Student: The target is a DUF6362 domain-containing protein from Pseudomonadota.

Target sequence: MTAEDLISRLEAAGATLLALPSHGYSTQLRTMKFDVVHTALEAYGWQSTMVRPAMPSAADISRMDEVFGWLTIIPETKYVLRRILGARALVHPITGRHLFPWRRIATMLGADHKSIQRWHTQGIELVLQGINERR

Starting antibody Fv, with heavy (HC) and light (LC) chains each numbered sequentially: VH: EVQLVESGGGLVQPGRSLRLSCTTSGFTFSRYAISWFRQAPGKGLEWVGFIRRKVLKSTAEYAAFVKGRFTISRDDSRSIAYLQMTSLKPEDTAVYYCSRDSYTDPDDDYWGQGTLVTVSS VL: DILMTQTPLSLSVTPGQPASISCKSSQSLDIPGGDTYLYWYLQKPGQSPQLLIYEVSKRASGVPERFSGSGSGTDFTLKIRRVEAEDVGVYYCMQDTLIPPTFGQGTKVEIK

This is the structural model for those sequences.
Amino acid sequence: MTAEDLISRLEAAGATLLALPSHGYSTQLRTMKFDVVHTALEAYGWQSTMVRPAMPSAADISRMDEVFGWLTIIPETKYVLRRILGARALVHPITGRHLFPWRRIATMLGADHKSIQRWHTQGIELVLQGINERR
Amino acid sequence: EVQLVESGGGLVQPGRSLRLSCTTSGFTFSRYAISWFRQAPGKGLEWVGFIRRKVLKSTAEYAAFVKGRFTISRDDSRSIAYLQMTSLKPEDTAVYYCSRDSYTDPDDDYWGQGTLVTVSS
Amino acid sequence: DILMTQTPLSLSVTPGQPASISCKSSQSLDIPGGDTYLYWYLQKPGQSPQLLIYEVSKRASGVPERFSGSGSGTDFTLKIRRVEAEDVGVYYCMQDTLIPPTFGQGTKVEIK
Repeated sequence: MTAEDLISRLEAAGATLLALPSHGYSTQLRTMKFDVVHTALEAYGWQSTMVRPAMPSAADISRMDEVFGWLTIIPETKYVLRRILGARALVHPITGRHLFPWRRIATMLGADHKSIQRWHTQGIELVLQGINERR
Repeated sequence: EVQLVESGGGLVQPGRSLRLSCTTSGFTFSRYAISWFRQAPGKGLEWVGFIRRKVLKSTAEYAAFVKGRFTISRDDSRSIAYLQMTSLKPEDTAVYYCSRDSYTDPDDDYWGQGTLVTVSS
Repeated sequence: DILMTQTPLSLSVTPGQPASISCKSSQSLDIPGGDTYLYWYLQKPGQSPQLLIYEVSKRASGVPERFSGSGSGTDFTLKIRRVEAEDVGVYYCMQDTLIPPTFGQGTKVEIK
């Protein structure tokens, strides 16, 4: 699996998560201390738009749960990398926008946005290495 | 360097078809949505439609005035987006632009130079 | 569709003087907990549109500090503190909060 493949799977998982009703979260994502879940609920629950994404399939949900489960490969001592990967995975299922652009994550973490990009790369590499070791 | 180049414009009679191409380079094409805009001579900008990136199944959306007549597609292996126009009308005369909207960084908005389509008998 | 209304449609300015362009949307562009996708573009004569301002008030890379954007809800403003000769062209506001994206009619800025 390449880094590009992993990033694409993470984004598909994030789009699936955002397409679910607010009470259908992944168990693995619920155990992470992310404000992104609250923000996603606000984006869907507070808008008066009539447009809603198609309901994800059971297969989509299973892939989402597996992919988000891979974030636990990143050790708790590097928890900030989990936050960055999780936030970047959140892709709006209709517009395709990242809910958290690099500069927003940088503001949230008090860091430079180029550092956020480098840390994202490091997190992806850790997950890839862990996937290969589990297999 | 990010680059988008439109091609395929020209003079065409009403009722005919034309395919525009948006040839891109300098970025990972499959990770970006591609939008089409147009501008009639001496007029303002109009959104024509867009095609979502691969992770969102490359689905397309269209403006009401072109729905049913225009089709947007993409070939991620060649980094090209297409605008297939059918049943062309004189009102479709415009410069057509393709644009990459960046979902990674909002200040990375890039436009091609445009291609002129003239629909006239 | 969200209608975007620009005023004025034409503006003739003495160099060094300020300019202000209004853009009003037919409905609120605010997203609770999210960004407002309100953009300002400049189209110089014979050129493609170029981004000046994104997300209401953020200047795109390389845009001079004399350009500023502000607003919320339905009312948005682009200001040019001191107009220069290179600022000539047509200015468009555009919303991309809801599909379809929609543009204002454009404001032509000319030098006296």

Tutor: Every structure and every effect on binding here comes from computation, not experiment.

Student: The first trial is HC Tyr103→Arg + HC Asp107→Trp. Tyr103 lies against target Thr95, Gly96 and Arg97, and Asp107 forms a salt bridge with target Arg103. Does the variant retain less affinity than the start?

Tutor: No, it is predicted to hold far more, and becomes the running best. The pose shifts. HC Arg103 hydrogen-bonds to the target's Thr95 backbone and packs against Arg97 despite their like charges, while HC Trp107 meets target Trp102. LC Tyr39 also gains a hydrogen bond to target Arg97. Backbone bonding and aromatic packing may both help, but their shares are unknown.

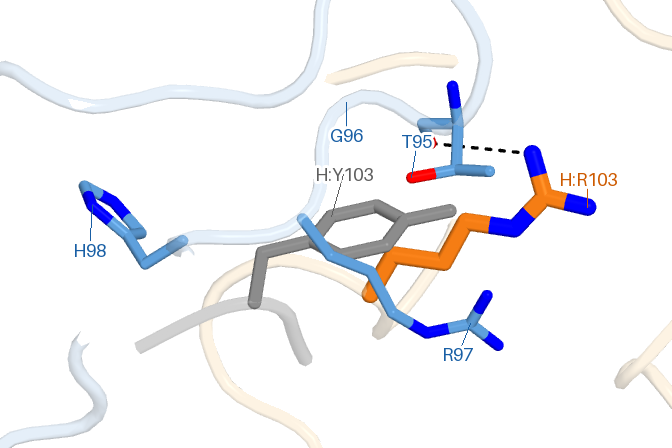
HC Tyr103→Arg beside target Thr95, Gly96 and Arg97, with the old side chain gray, the new one orange and the target blue. These views use one predicted model apiece and draw its polar contacts as dashes; the text follows the consensus of the predictions, so the two can differ.

Student: Is LC Lys58→Phe favourable? This CDR-L2 lysine has no lasting target contact.

Tutor: Yes, it is predicted to be favourable, and joins the running best. Phe58 packs against target Arg103. An aromatic face probably suits that arginine better than another positive charge does.

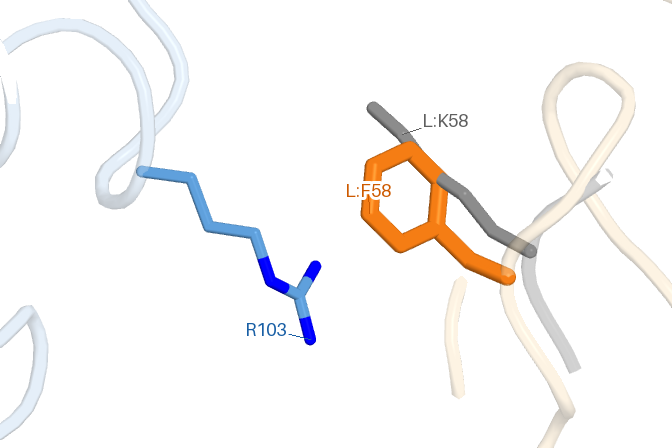
LC Lys58→Phe beside target Arg103.

Student: HC Arg103 bonds to the target's Thr95 backbone, and LC Asp96 salt-bridges target Arg97. Is HC Arg103→Trp + LC Asp96→Gln worse than the running best?

Tutor: Yes, far worse in the prediction. HC Trp103 still touches target Arg97 and LC Gln96 keeps a backbone hydrogen bond to it, but the Thr95 bond and the salt bridge disappear. The pose moves, and LC Tyr39 loses its bond too. The thinner polar network is a likely cause.

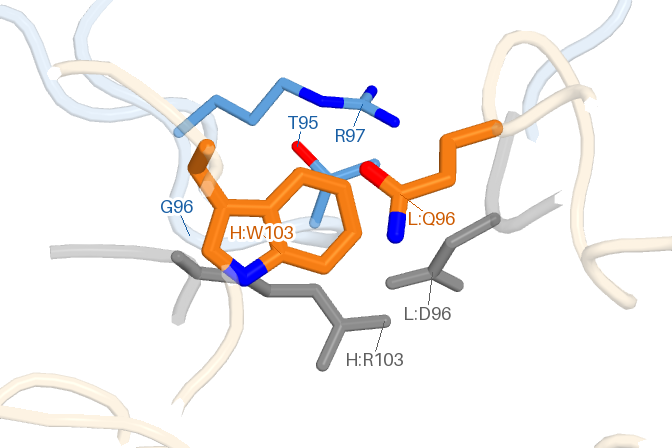
HC Arg103→Trp + LC Asp96→Gln near target Thr95, Gly96 and Arg97.

Student: HC Arg53, in CDR-H2, pairs with target Glu11 and bonds to the Gly96 backbone. Is Arg53→Lys worth synthesizing for tighter binding?

Tutor: Probably not; predicted binding is about unchanged, so Arg53 stays. Lysine keeps the salt bridge and drops the backbone bond, suggesting that charge matters more here.

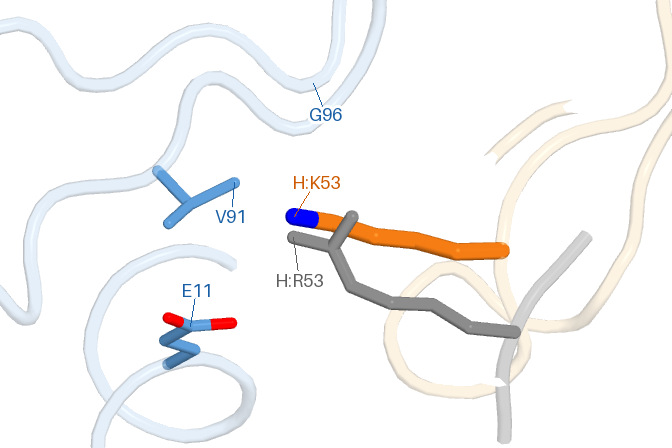
HC Arg53→Lys with target Glu11, Val91 and Gly96.

Student: LC Tyr37 rests against target Arg97. Tell me plainly whether Tyr37→Arg helps or harms.

Tutor: It greatly harms predicted binding. Arg37 still packs there and adds a bond to the target's His98 backbone, but it replaces an aromatic ring with a positive charge beside Arg97. With HC Arg103 already nearby, repulsion may outweigh the new bond.

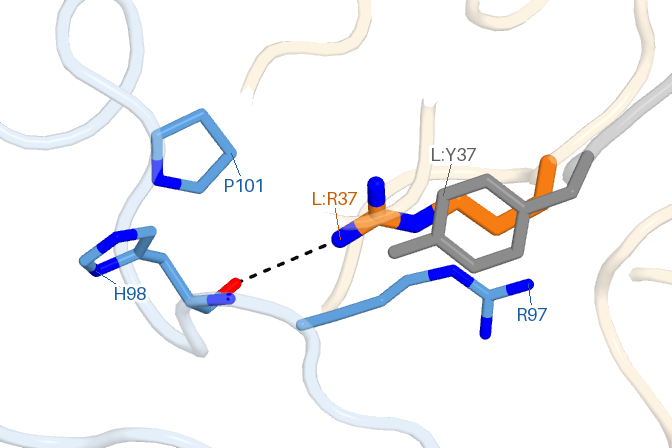
LC Tyr37→Arg with target Arg97, His98 and Pro101.

Student: Both those binder residues flank target Arg97. Does HC Arg103→Glu + LC Tyr37→Trp retain less affinity than the running best?

Tutor: Yes, far less is predicted. No reliable pose emerges, so contacts can't explain it. Glutamate cannot donate arginine's hydrogen bond to the target backbone, and tryptophan may be too bulky, but either edit could be responsible.

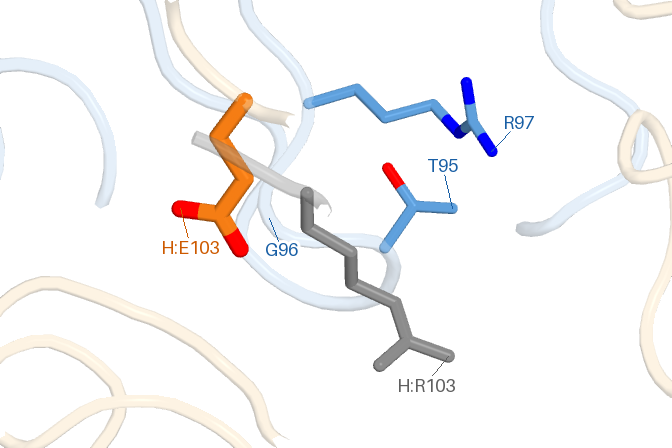
HC Arg103→Glu near target Thr95, Gly96 and Arg97.

Student: HC Arg52 lies along target Ile94 and bonds to its backbone. Is Arg52→Lys a favourable change?

Tutor: No, it is predicted to be strongly unfavourable. Lysine makes the same contacts, so they don't explain the loss. The pose does shift, and perhaps arginine's longer reach and flat tip position the loop better.

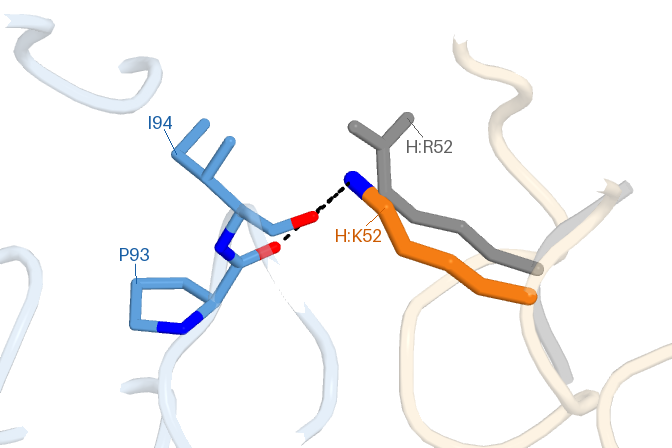
HC Arg52→Lys beside target Pro93 and Ile94.

Student: HC Val55 sits against target Ser8 and Ala12, while LC framework Tyr54 grazes target Arg103. Is HC Val55→Leu + LC Tyr54→Phe worse at binding?

Tutor: Yes, it is modelled as worse. Leu55 touches target Glu11 instead, and Phe54 packs against target Arg103. The pose shifts, bringing some new contacts but separating HC Arg52, Leu56 and Lys57 from their usual packing or charge partners. Leucine may be too large against this helix, though its effect isn't isolated.

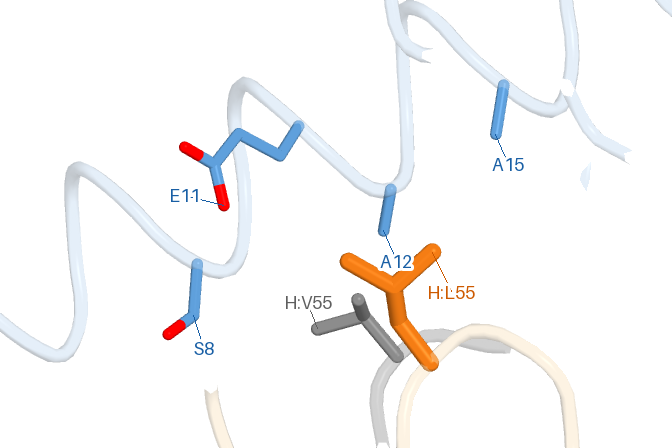
HC Val55→Leu with target Ser8, Glu11 and Ala12.

Student: LC Phe58 packs against target Arg103. Is Phe58→Tyr worth making?

Tutor: Probably not; computed binding is much the same, and Phe58 stays. Tyrosine packs against the same arginine, so the ring seems to be what counts.

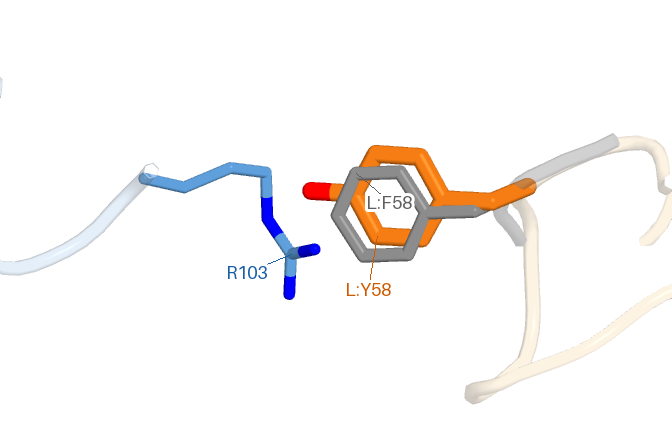
LC Phe58→Tyr beside target Arg103.

Student: Does HC Arg103→Trp help or harm on its own? The arginine contacts the target's Thr95 backbone and Arg97.

Tutor: It badly harms predicted binding, leaving no trustworthy pose. So this edit is damaging even with LC Asp96 intact. Arginine's flexible reach to the target backbone may be something a rigid ring cannot reproduce.

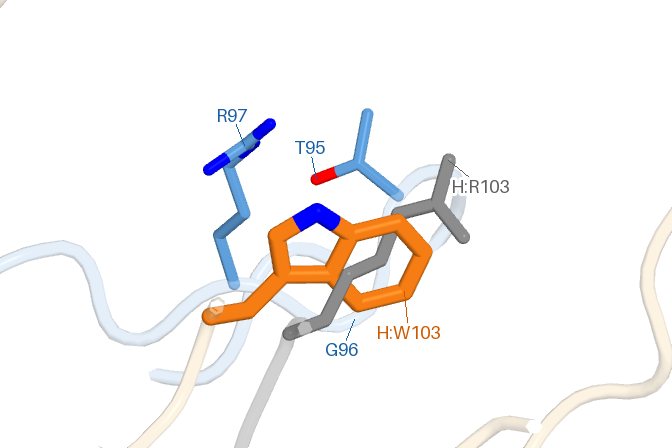
HC Arg103→Trp near target Thr95, Gly96 and Arg97.

Student: HC Thr28 hydrogen-bonds to target Glu4, and HC Lys57 salt-bridges target Asp60, near Arg63. Does HC Thr28→Ile + HC Lys57→Leu retain less affinity?

Tutor: Yes, less is expected. Ile28 merely packs against Glu4, and Leu57 makes no stable contact. Both edits take polar partners away from acidic target residues, which plausibly explains the loss, though I can't apportion it.

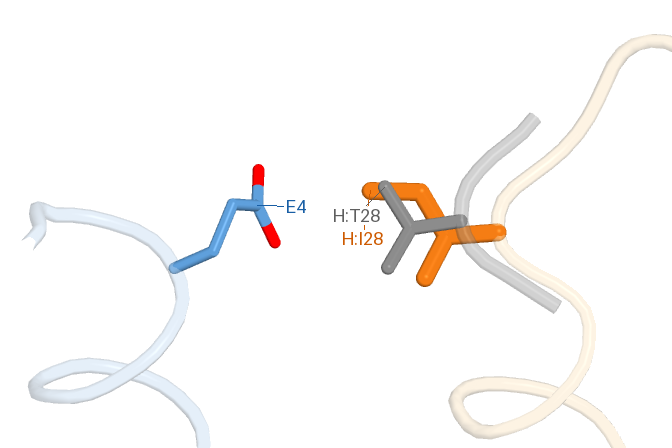
HC Thr28→Ile beside target Glu4.

Student: Back to HC Arg52, which holds target Ile94 by packing and a backbone bond. Is Arg52→Tyr favourable?

Tutor: No, the prediction is very unfavourable, with no dependable pose to inspect. Since lysine also fares poorly, neither charge nor bulk alone seems enough; arginine's particular geometry probably matters.

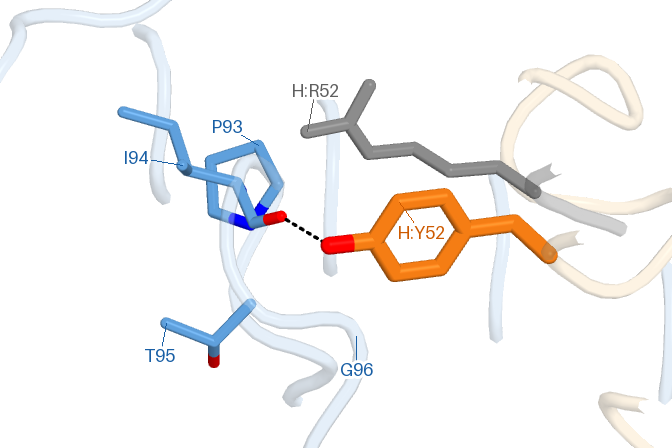
HC Arg52→Tyr near target Pro93, Ile94, Thr95 and Gly96.

Student: HC Val55 touches target Ser8 and Ala12, and LC Gly33 bonds through its backbone to target Arg104. Is HC Val55→Ala + LC Gly33→Asn worse than the running best?

Tutor: No, it's predicted to be better, and both edits carry forward. Ala55 nestles against target Ser8, Glu11 and Ala12, while Asn33 keeps the backbone bond. HC Thr28 packs against target Glu4, and HC Arg31 gains contact with Ile7 and a salt bridge to Glu11. A smaller side chain may let the heavy chain settle against the helix, but Asn33 could contribute too.

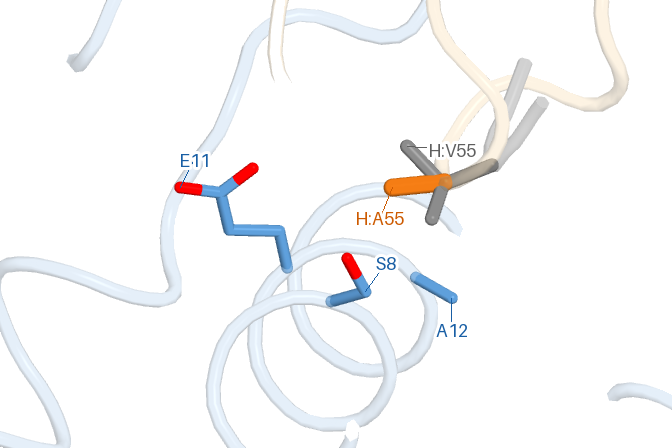
HC Val55→Ala with target Ser8, Glu11 and Ala12.

Student: LC Asp35 salt-bridges target Arg103 and Arg104, whereas LC Thr97 has no persistent contact. Is LC Asp35→Pro + LC Thr97→Val worth synthesizing?

Tutor: Probably not; predicted binding hardly changes, so neither is kept. Pro35 loses those bridges, LC Glu55 loses its own to target Arg103, and Val97 only brushes target Ser48. The contacts don't explain the tolerance. Perhaps water competes for these charges, making the pairs worth little.

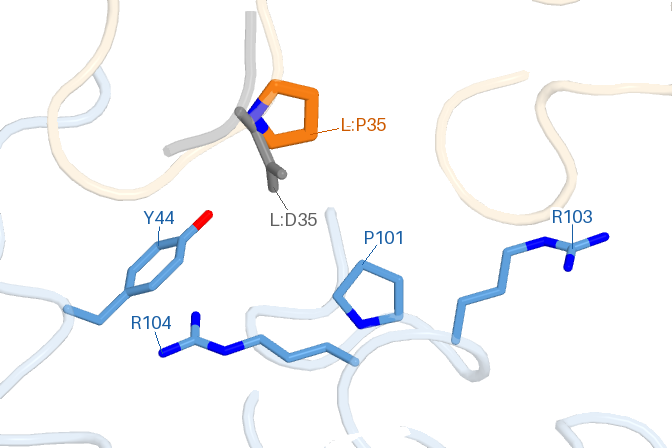
LC Asp35→Pro near target Tyr44, Arg103 and Arg104.

Student: HC Leu56 packs against target Val91, and LC Tyr39 hydrogen-bonds to target Arg97. Does HC Leu56→Gly + LC Tyr39→Phe help or harm?

Tutor: It harms predicted binding severely. Gly56 loses the hydrophobic contact, and Phe39, lacking the hydroxyl, only skims Arg97. The pose shifts and HC Ala55 leaves target Ser8. Either lost anchor, or both, could account for it.

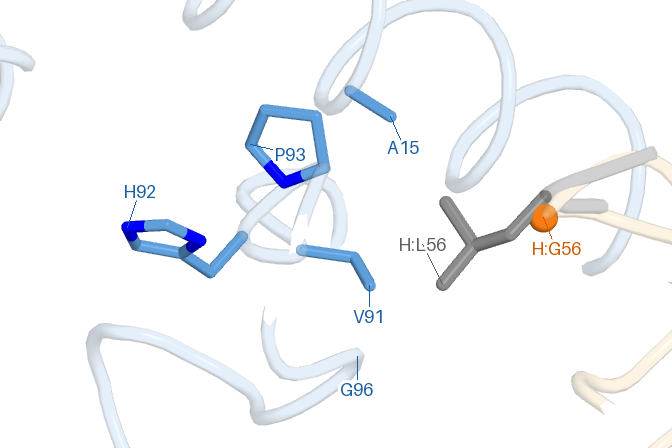
HC Leu56→Gly near target Ala15, Val91 and Pro93.

Student: HC Phe50 just reaches target Ile94, and LC Pro32 rests on target Ala43. Does HC Phe50→Tyr + LC Pro32→Arg retain less affinity?

Tutor: No, about the same is predicted, and the running best stands. Tyr50 lightly touches target Ile94 and Thr95, Arg32 grazes target Glu42, Ala43 and Gly45, and LC Asn33 loses its backbone bond. These look like marginal contacts.

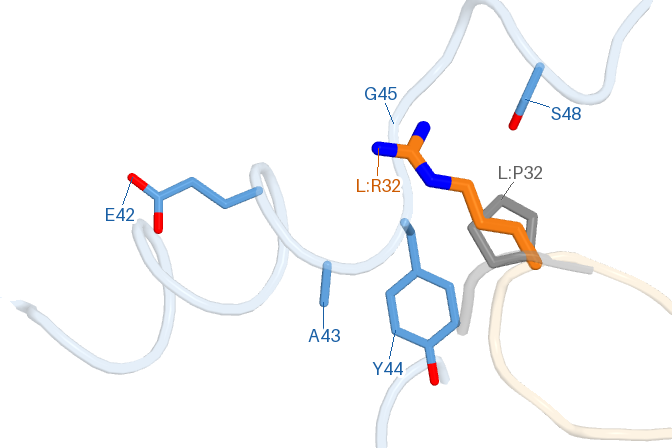
LC Pro32→Arg near target Glu42, Ala43 and Gly45.

Student: Is LC Pro32→Ile favourable, given the proline's contact with target Ala43?

Tutor: It is neutral in the prediction, and isn't kept. Isoleucine finds no consistent contact, again suggesting that this position contributes little.

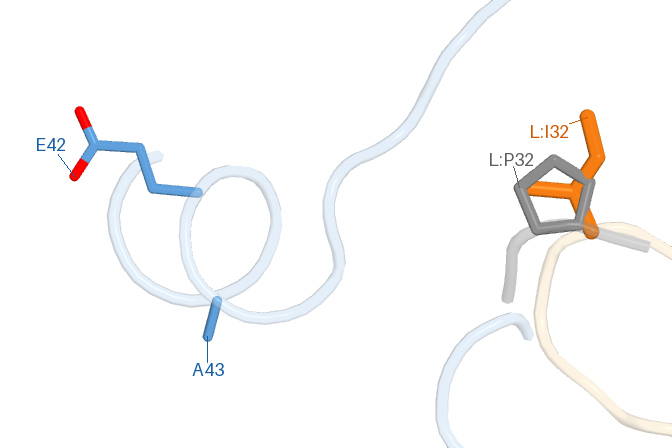
LC Pro32→Ile near target Glu42 and Ala43.

Student: Which design is best overall?

Tutor: The one carrying HC Val55→Ala + HC Tyr103→Arg + HC Asp107→Trp + LC Gly33→Asn + LC Lys58→Phe. It is predicted to bind far better than the start, with a confidently modelled interface.

Its sequence: VH: EVQLVESGGGLVQPGRSLRLSCTTSGFTFSRYAISWFRQAPGKGLEWVGFIRRKALKSTAEYAAFVKGRFTISRDDSRSIAYLQMTSLKPEDTAVYYCSRDSRTDPWDDYWGQGTLVTVSS VL: DILMTQTPLSLSVTPGQPASISCKSSQSLDIPNGDTYLYWYLQKPGQSPQLLIYEVSFRASGVPERFSGSGSGTDFTLKIRRVEAEDVGVYYCMQDTLIPPTFGQGTKVEIK

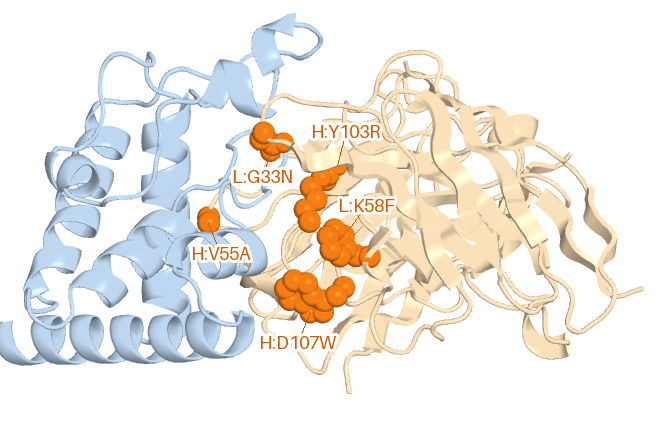
The whole final complex, with the target pale blue, the binder pale orange and side chains that differ from the start as orange spheres.

Student: What does this target want from a binder?

Tutor: The predictions favor a close grip on the target loop from Ile94 to Arg97. Arginines at HC 52 and HC 103 bond to its backbone, while LC Tyr37, Tyr39 and Asp96 surround target Arg97 with an aromatic face, a hydroxyl and a negative charge.

They also favor phenylalanine or tyrosine at LC 58 against target Arg103, and a positive charge at HC 53 for target Glu11. With evidence only from paired edits, they lean toward tryptophan at HC 107 against target Trp102, a small residue at HC 55 against the helix, hydrophobic HC Leu56 on target Val91, and polar partners for target Glu4 and Asp60. LC 32 and LC 35 appear tolerant.

The changes to avoid are replacing either backbone-binding arginine, putting a positive charge at LC 37, and probably enlarging HC 55 or stripping polar contacts from target Arg97.